The target was a cupin domain-containing protein from Actinomycetota.

Target sequence: MSKYTILNLGDVENVAPKFQMPEGMDVRFPRRDLGCTLGGVGVEKLPPGVRQPFGHTHSRQEEIYVIAEGSGRIKLDDEVHELRPWDILRIGPGVMRNLEAGSDGITVIAFGAPLGEENDGEIVPGWWTD

Starting antibody Fv, with its heavy (HC) and light (LC) chains each numbered sequentially: VH: QVQLQQSGAELVRPGTSVKMSCKAAGYTFTNLYIGWIKQRPGHGLEWIGDINIDSGKSNYNEKFKVKATLTADTSSVTAYMQLSSLTSEDSAIYYCTRQRFPFFEYWGQGTLVTVSA VL: DIVMTQSPSSLAMSVGQKVTLSCKSSQSLLAWNDIIRMLAWYQQKPGQSPKMLVYFGSNRASGVPDRFIGSGSGTDFTLTISSVQAEDLADYFCQQNVQPPQTFGAGTKLELK

Predicted complex (target, then binder):
């Protein structure tokens, strides 16, 4: 692999339509495009009022979320927290998490490490109900 | 409760076309995809393609892109599949399915097509 | 095309026994940043349409008994029936949808005795 890779996020596939996600969601995972070996990054953009249709958790990975734009809420296990631009979150292994955009939408940059050979993620469709 | 009702069995001659239907009932919409699956004895299950009932957008298995044409009628919540230039290889049971996170959650009862000279 | 290989092709078991069905793919079925397993299991009884048992590798579909357990990740997946019942006589298919065309395994036929 090369020593470094430079990409524009616009050249990374939006996978949301492929998974029949709510209209307007934009989700990009440049980990493989960048050739990452130790950790990964994802960028999720949710249009106004849209909630991710599932919660998820990691058994091993620690994740860091950076709120790049907009506002919203996140459910972490049994607690709901308000999010605003430039909030930074560490989400440890085992914590169930689910995002919802506010009236202006939300853009989240997510980092996760370490990478492994096996899936350490679990998803729960429809986890966040109110 | 979701139900997929398919049109009845077809006995047809080689070189002709056949059009079958799949009507969704009990549907609480949006973004409804109806998939089509071919099953022949000894050949397992083959995905033909799918269609979004609301938009009419379709995706095809390249193997079937010339053989099959998928259409839909949004108002009646009905998907259609036409098979053209029929041969004995097209004799099969054809299922329609409703997708959820592109898996086949609900299946119609199947339409048997028999191509006989 | 992703090739789905199921084993065994057929299996005879007594009621109450544990059954393990294998499904292997020619490439990884992990998607959505390796969080989602794009693998489903279907049951087809004679003369009937297939019925989804498991989706996303391990999520049981509505109304499916707890004895049906999906597991595995990457390229190696398993459907376990913890205590086989008479009504479990059927063909079992795995299916991938990580990339088109969606493909199925050839199936495993489960018989009693």

All structures and binding outcomes described here were predicted by computation, not measured.

## Mutant 1: LC F56P

LC F56P, in CDR-L2, was computed to be neutral, so the starting design stayed the parent. The phenylalanine had rested against target I123 and P125, whereas proline only grazed I123. HC R100 and HC F103 picked up packing on P125, and HC D50 gained a hydrogen bond to target Q20, which may have offset the loss.

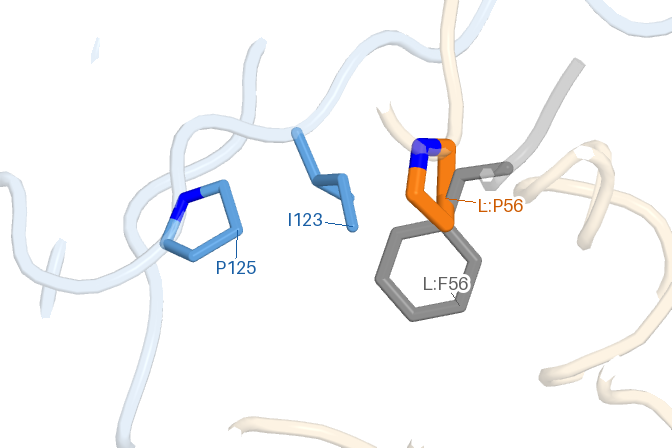
LC F56P beside target I123 and P125, with the old side chain gray, the new one orange and target residues blue. Only one of the repeated predictions is pictured each time, with dashes for its possible hydrogen bonds; the description keeps to bonds found in a majority of the models.

## Mutant 2: LC N33Y

The CDR-L1 mutation LC N33Y was computed to be strongly unfavorable and was dropped. The asparagine had sat against target F29. The mutant could not be placed reliably on the target, so its contacts are unknown, though the much larger ring may simply have lacked room.

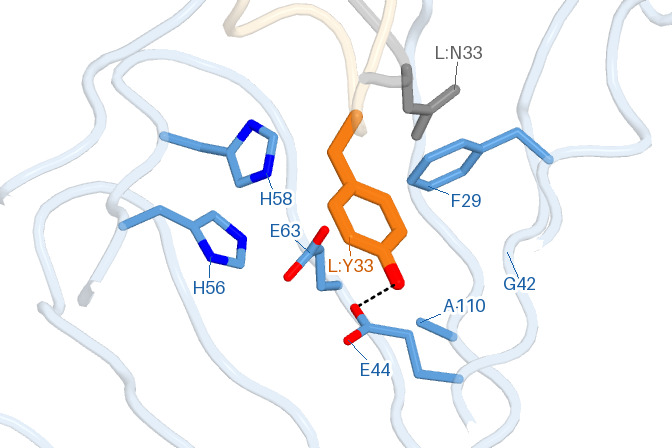
LC N33Y with nearby target residues, including F29, E44, H56 and H58.

## Mutant 3: LC W32I

LC W32I, next door in the same loop, came out as unfavorable in the computation and was not kept. Tryptophan had covered a hydrophobic patch made of target V15, F19, M21, V27, F29 and F54. Isoleucine reached only F19 and F29, suggesting that this patch rewarded the breadth of the indole as well as its hydrophobicity.

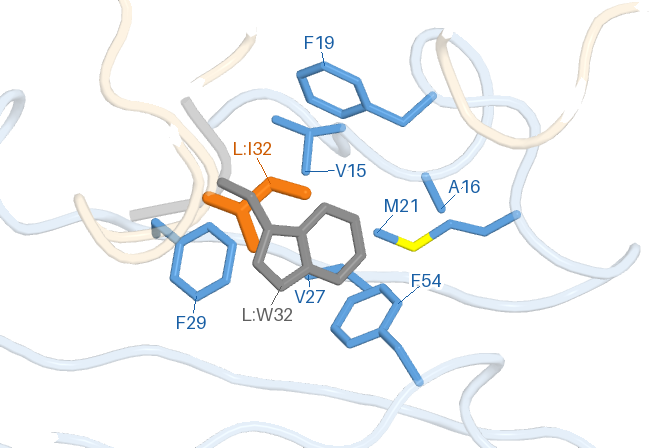
LC W32I among target V15, F19, M21, V27, F29 and F54.

## Mutant 4: LC I36D

For LC I36D in CDR-L1, the computed effect was highly unfavorable, and the parent stood. Isoleucine had packed against target I123, while the aspartate mutant gave no dependable binding geometry. A plausible cause was the cost of stripping water from a carboxylate beside a nonpolar side chain.

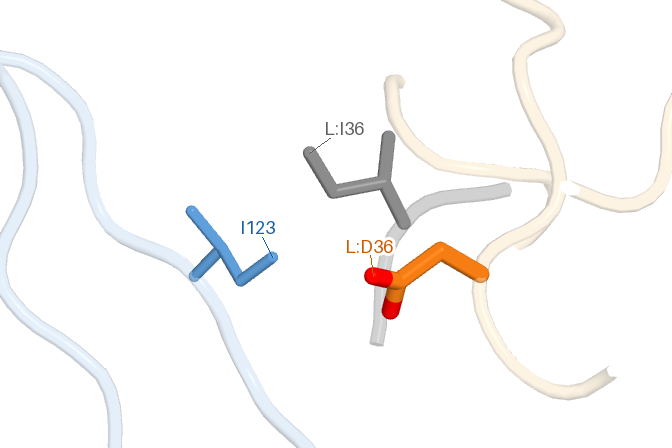
LC I36D next to target I123.

## Mutant 5: LC N59T

LC N59T in CDR-L2 made no appreciable computed difference and was set aside. Asparagine had only brushed target I123 and P125, and threonine brushed I123 alone. Both side chains were probably too short to pack well there.

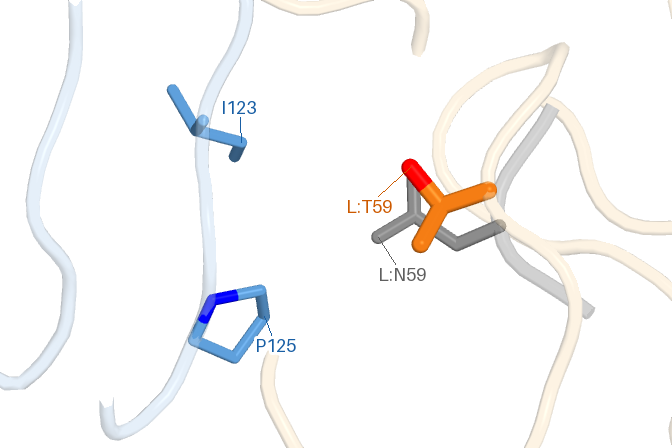
LC N59T with target I123 and P125.

## Mutant 6: LC Y55E

The framework mutation LC Y55E was computed to be neutral, leaving the parent unchanged. The tyrosine had lain against target P125, which glutamate hardly reached, and a hydrogen bond appeared between HC D50 and target Q20. Either the ring contributed little or the new bond compensated for it.

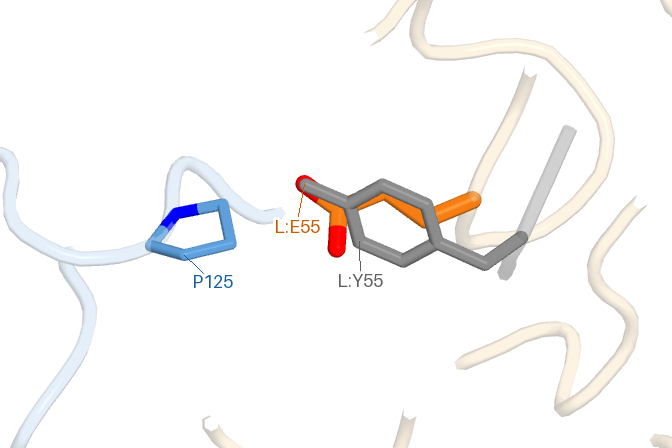
LC Y55E near target P125.

## Mutant 7: LC I35V

Shortening a CDR-L1 side chain with LC I35V was neutral by computation and was not adopted. Isoleucine had contacted target H56, H58 and G121. Valine kept G121 and exchanged the histidines for target I123, apparently an even trade.

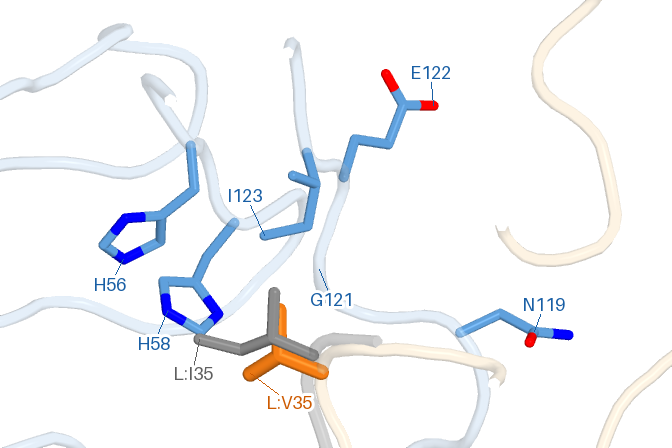
LC I35V with target H56, H58, G121 and I123.

## Mutant 8: HC Y33H

HC Y33H, in CDR-H1, was computed to be neither favorable nor unfavorable, so tyrosine stayed. Both rings packed against target Q20, which suggests that the smaller imidazole offered enough flat surface for this contact.

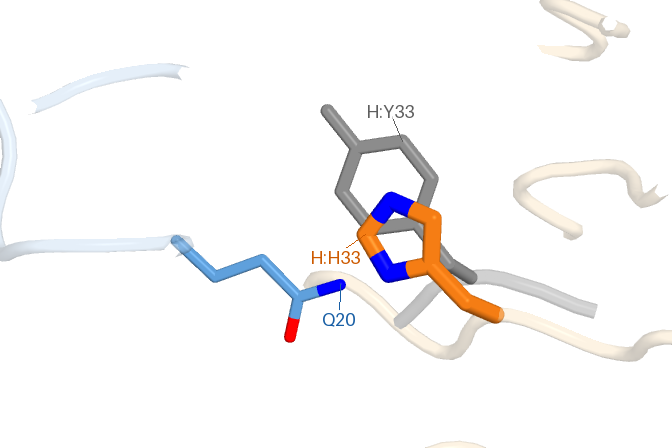
HC Y33H beside target Q20.

## Mutant 9: HC P102N

HC P102N, in CDR-H3, was computed to be favorable, and this mutant became the parent. Proline had made only glancing contact with target K18 and Q20. Asparagine hydrogen-bonded to the K18 backbone, packed against Q20, and bonded to Q20 through both its side chain and its backbone.

Proline has neither a backbone NH nor a polar side chain, so the gain plausibly came from satisfying polar groups on this part of the target. Hydrogen bonds also appeared elsewhere, from HC D50 to target Q20, LC R37 to target N119, and the LC G74 backbone to target E118.

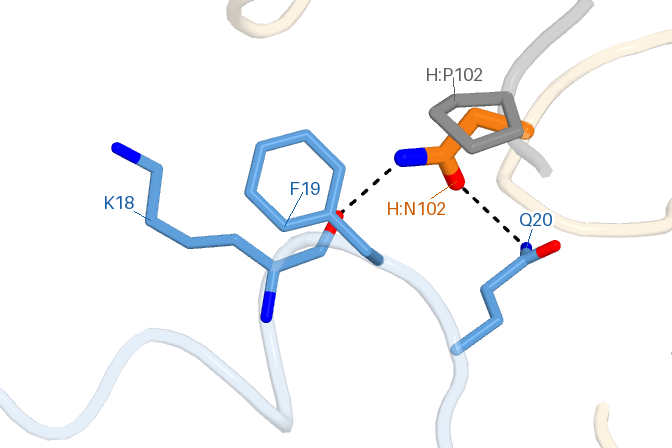
HC P102N with target K18, F19 and Q20.

## Mutant 10: HC R100Y

On the new parent, the CDR-H3 mutation HC R100Y was computed to be neutral and was not retained. Tyrosine kept the arginine's packing on target P125 and added a hydrogen bond to the target P53 backbone. Meanwhile, HC F101 traded target P125 for F19, and LC G74 lost its bond to target E118, so gains and losses may have cancelled.

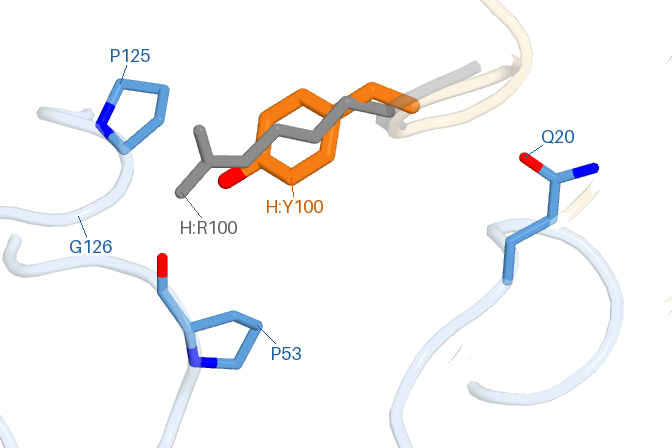
HC R100Y with target Q20, P53, P125 and G126.

## Mutant 11: HC F101M

Little changed in the computed outcome with HC F101M, also in CDR-H3, and the parent was kept. Phenylalanine had touched target M21, P53, F54 and P125, while methionine held only M21. The contacts did not explain why that loss was tolerated.

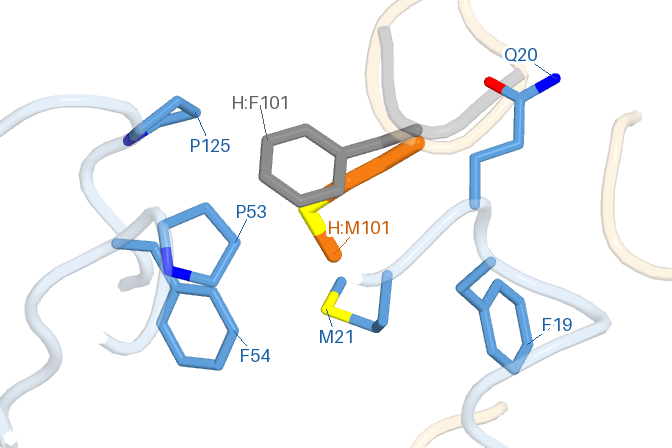
HC F101M among target M21, P53, F54 and P125.

## Mutant 12: LC I35L

Back in CDR-L1, LC I35L was computed to be favorable and joined HC P102N in the parent. Isoleucine had by then been packing on target H58, G121 and I123. Leucine kept G121 and I123, reached target H56 in place of H58, and made a backbone hydrogen bond to target N119. LC W32 also gained target A16, although the bonds from LC R37 to target N119 and LC G74 to target E118 disappeared.

Since valine had been neutral on the earlier parent, shape seemed to matter. Leucine branches farther from the backbone than either valine or isoleucine, which may have let the loop settle more snugly.

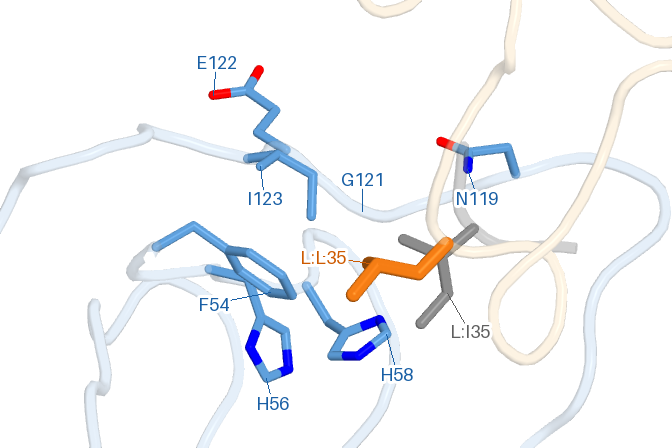
LC I35L with target H56, H58, N119, G121 and I123.

## Mutant 13: HC S58T

The computation found HC S58T in CDR-H2 neutral, and it went no further. Neither serine nor threonine made lasting contact with the target, so the added methyl probably had nothing to act on.

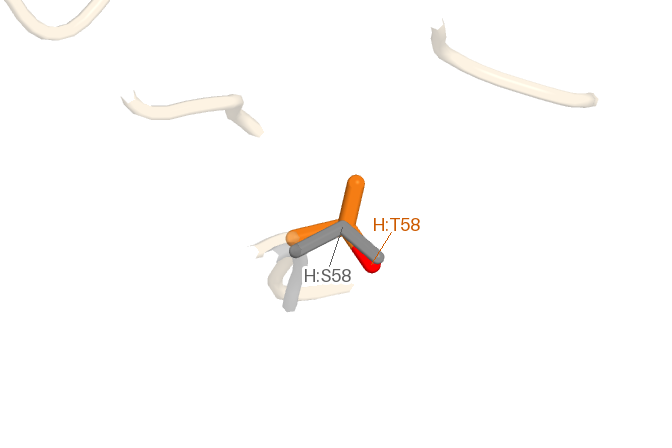
HC S58T, with no target residue close enough to be drawn.

## Mutant 14: LC N59L

A favorable effect was computed for LC N59L in CDR-L2, and it was carried into the parent. Asparagine had at this stage been hydrogen-bonded to the backbone of target I123, whereas leucine packed on target P125. Elsewhere, HC N31 lost a hydrogen bond to the target Q20 backbone, and HC F101 lost target F54 and P125.

With threonine neutral earlier, a reasonable inference is that a longer, nonpolar side chain suited the proline ring well enough to outweigh these losses.

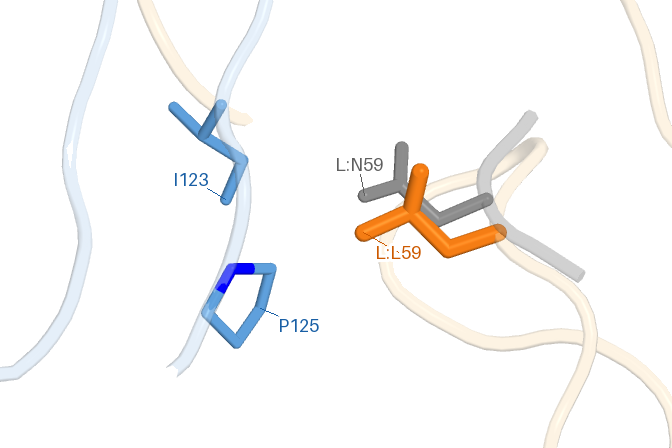
LC N59L beside target I123 and P125.

## Mutant 15: HC F101P

HC F101P in CDR-H3 was computed to be severely unfavorable and was discarded. Phenylalanine had packed on target M21 and P53, but proline sat against target F19 and Q20. Neighboring HC N102 lost its packing and backbone hydrogen bond with Q20, and LC N33 lost its hydrogen bond to target R31, although LC I36 gained target F19.

Methionine had been tolerated here, so losing the aromatic ring was probably not the main problem. More likely, proline's constrained backbone distorted the loop.

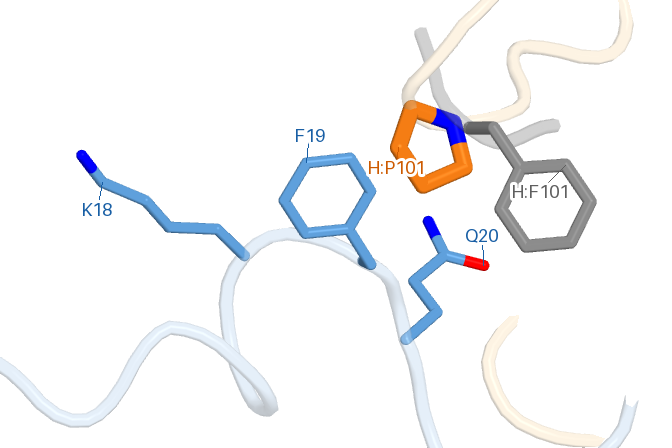
HC F101P with target K18, F19 and Q20, the old binder overlaid on the new pose.

## The final design and what the predictions favor

The best design carried HC P102N and LC I35L/N59L, a combination computed to be far more favorable than the start.

Final sequence: VH: QVQLQQSGAELVRPGTSVKMSCKAAGYTFTNLYIGWIKQRPGHGLEWIGDINIDSGKSNYNEKFKVKATLTADTSSVTAYMQLSSLTSEDSAIYYCTRQRFNFFEYWGQGTLVTVSA VL: DIVMTQSPSSLAMSVGQKVTLSCKSSQSLLAWNDLIRMLAWYQQKPGQSPKMLVYFGSLRASGVPDRFIGSGSGTDFTLTISSVQAEDLADYFCQQNVQPPQTFGAGTKLELK

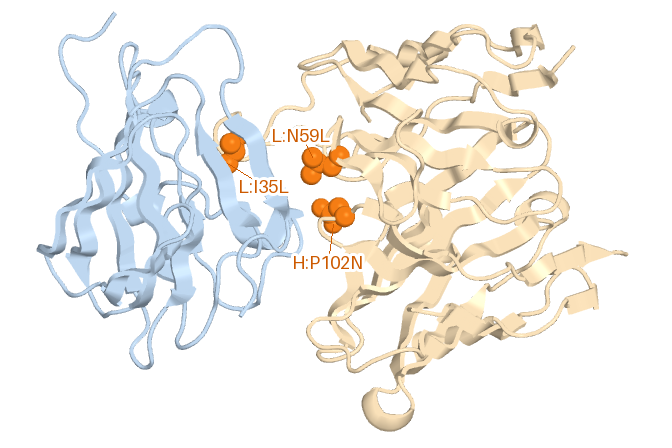
The whole final complex, with the target pale blue, the binder pale orange and the mutated side chains as orange spheres.

In the confidently predicted final interface, CDR-L1 supplied much of the contact. The predictions favored a broad aromatic at LC 32 for the hydrophobic patch around target F19 and F29, compact asparagine at LC 33, leucine at LC 35, and a nonpolar side chain at LC 36 against target I123. LC D34 formed salt bridges with target R31 and R32 but was never varied.

Beyond that loop, the predictions favored a hydrogen-bonding asparagine at HC 102 for target K18 and Q20, and leucine at LC 59 for target P125. HC 101 accepted phenylalanine or methionine, and the substitutions tried at HC 33, HC 100, LC 55 and LC 56 were tolerated. The changes to avoid, by these predictions, were shrinking LC W32, putting a bulky ring at LC 33, placing a negative charge at LC 36, and introducing proline at HC 101.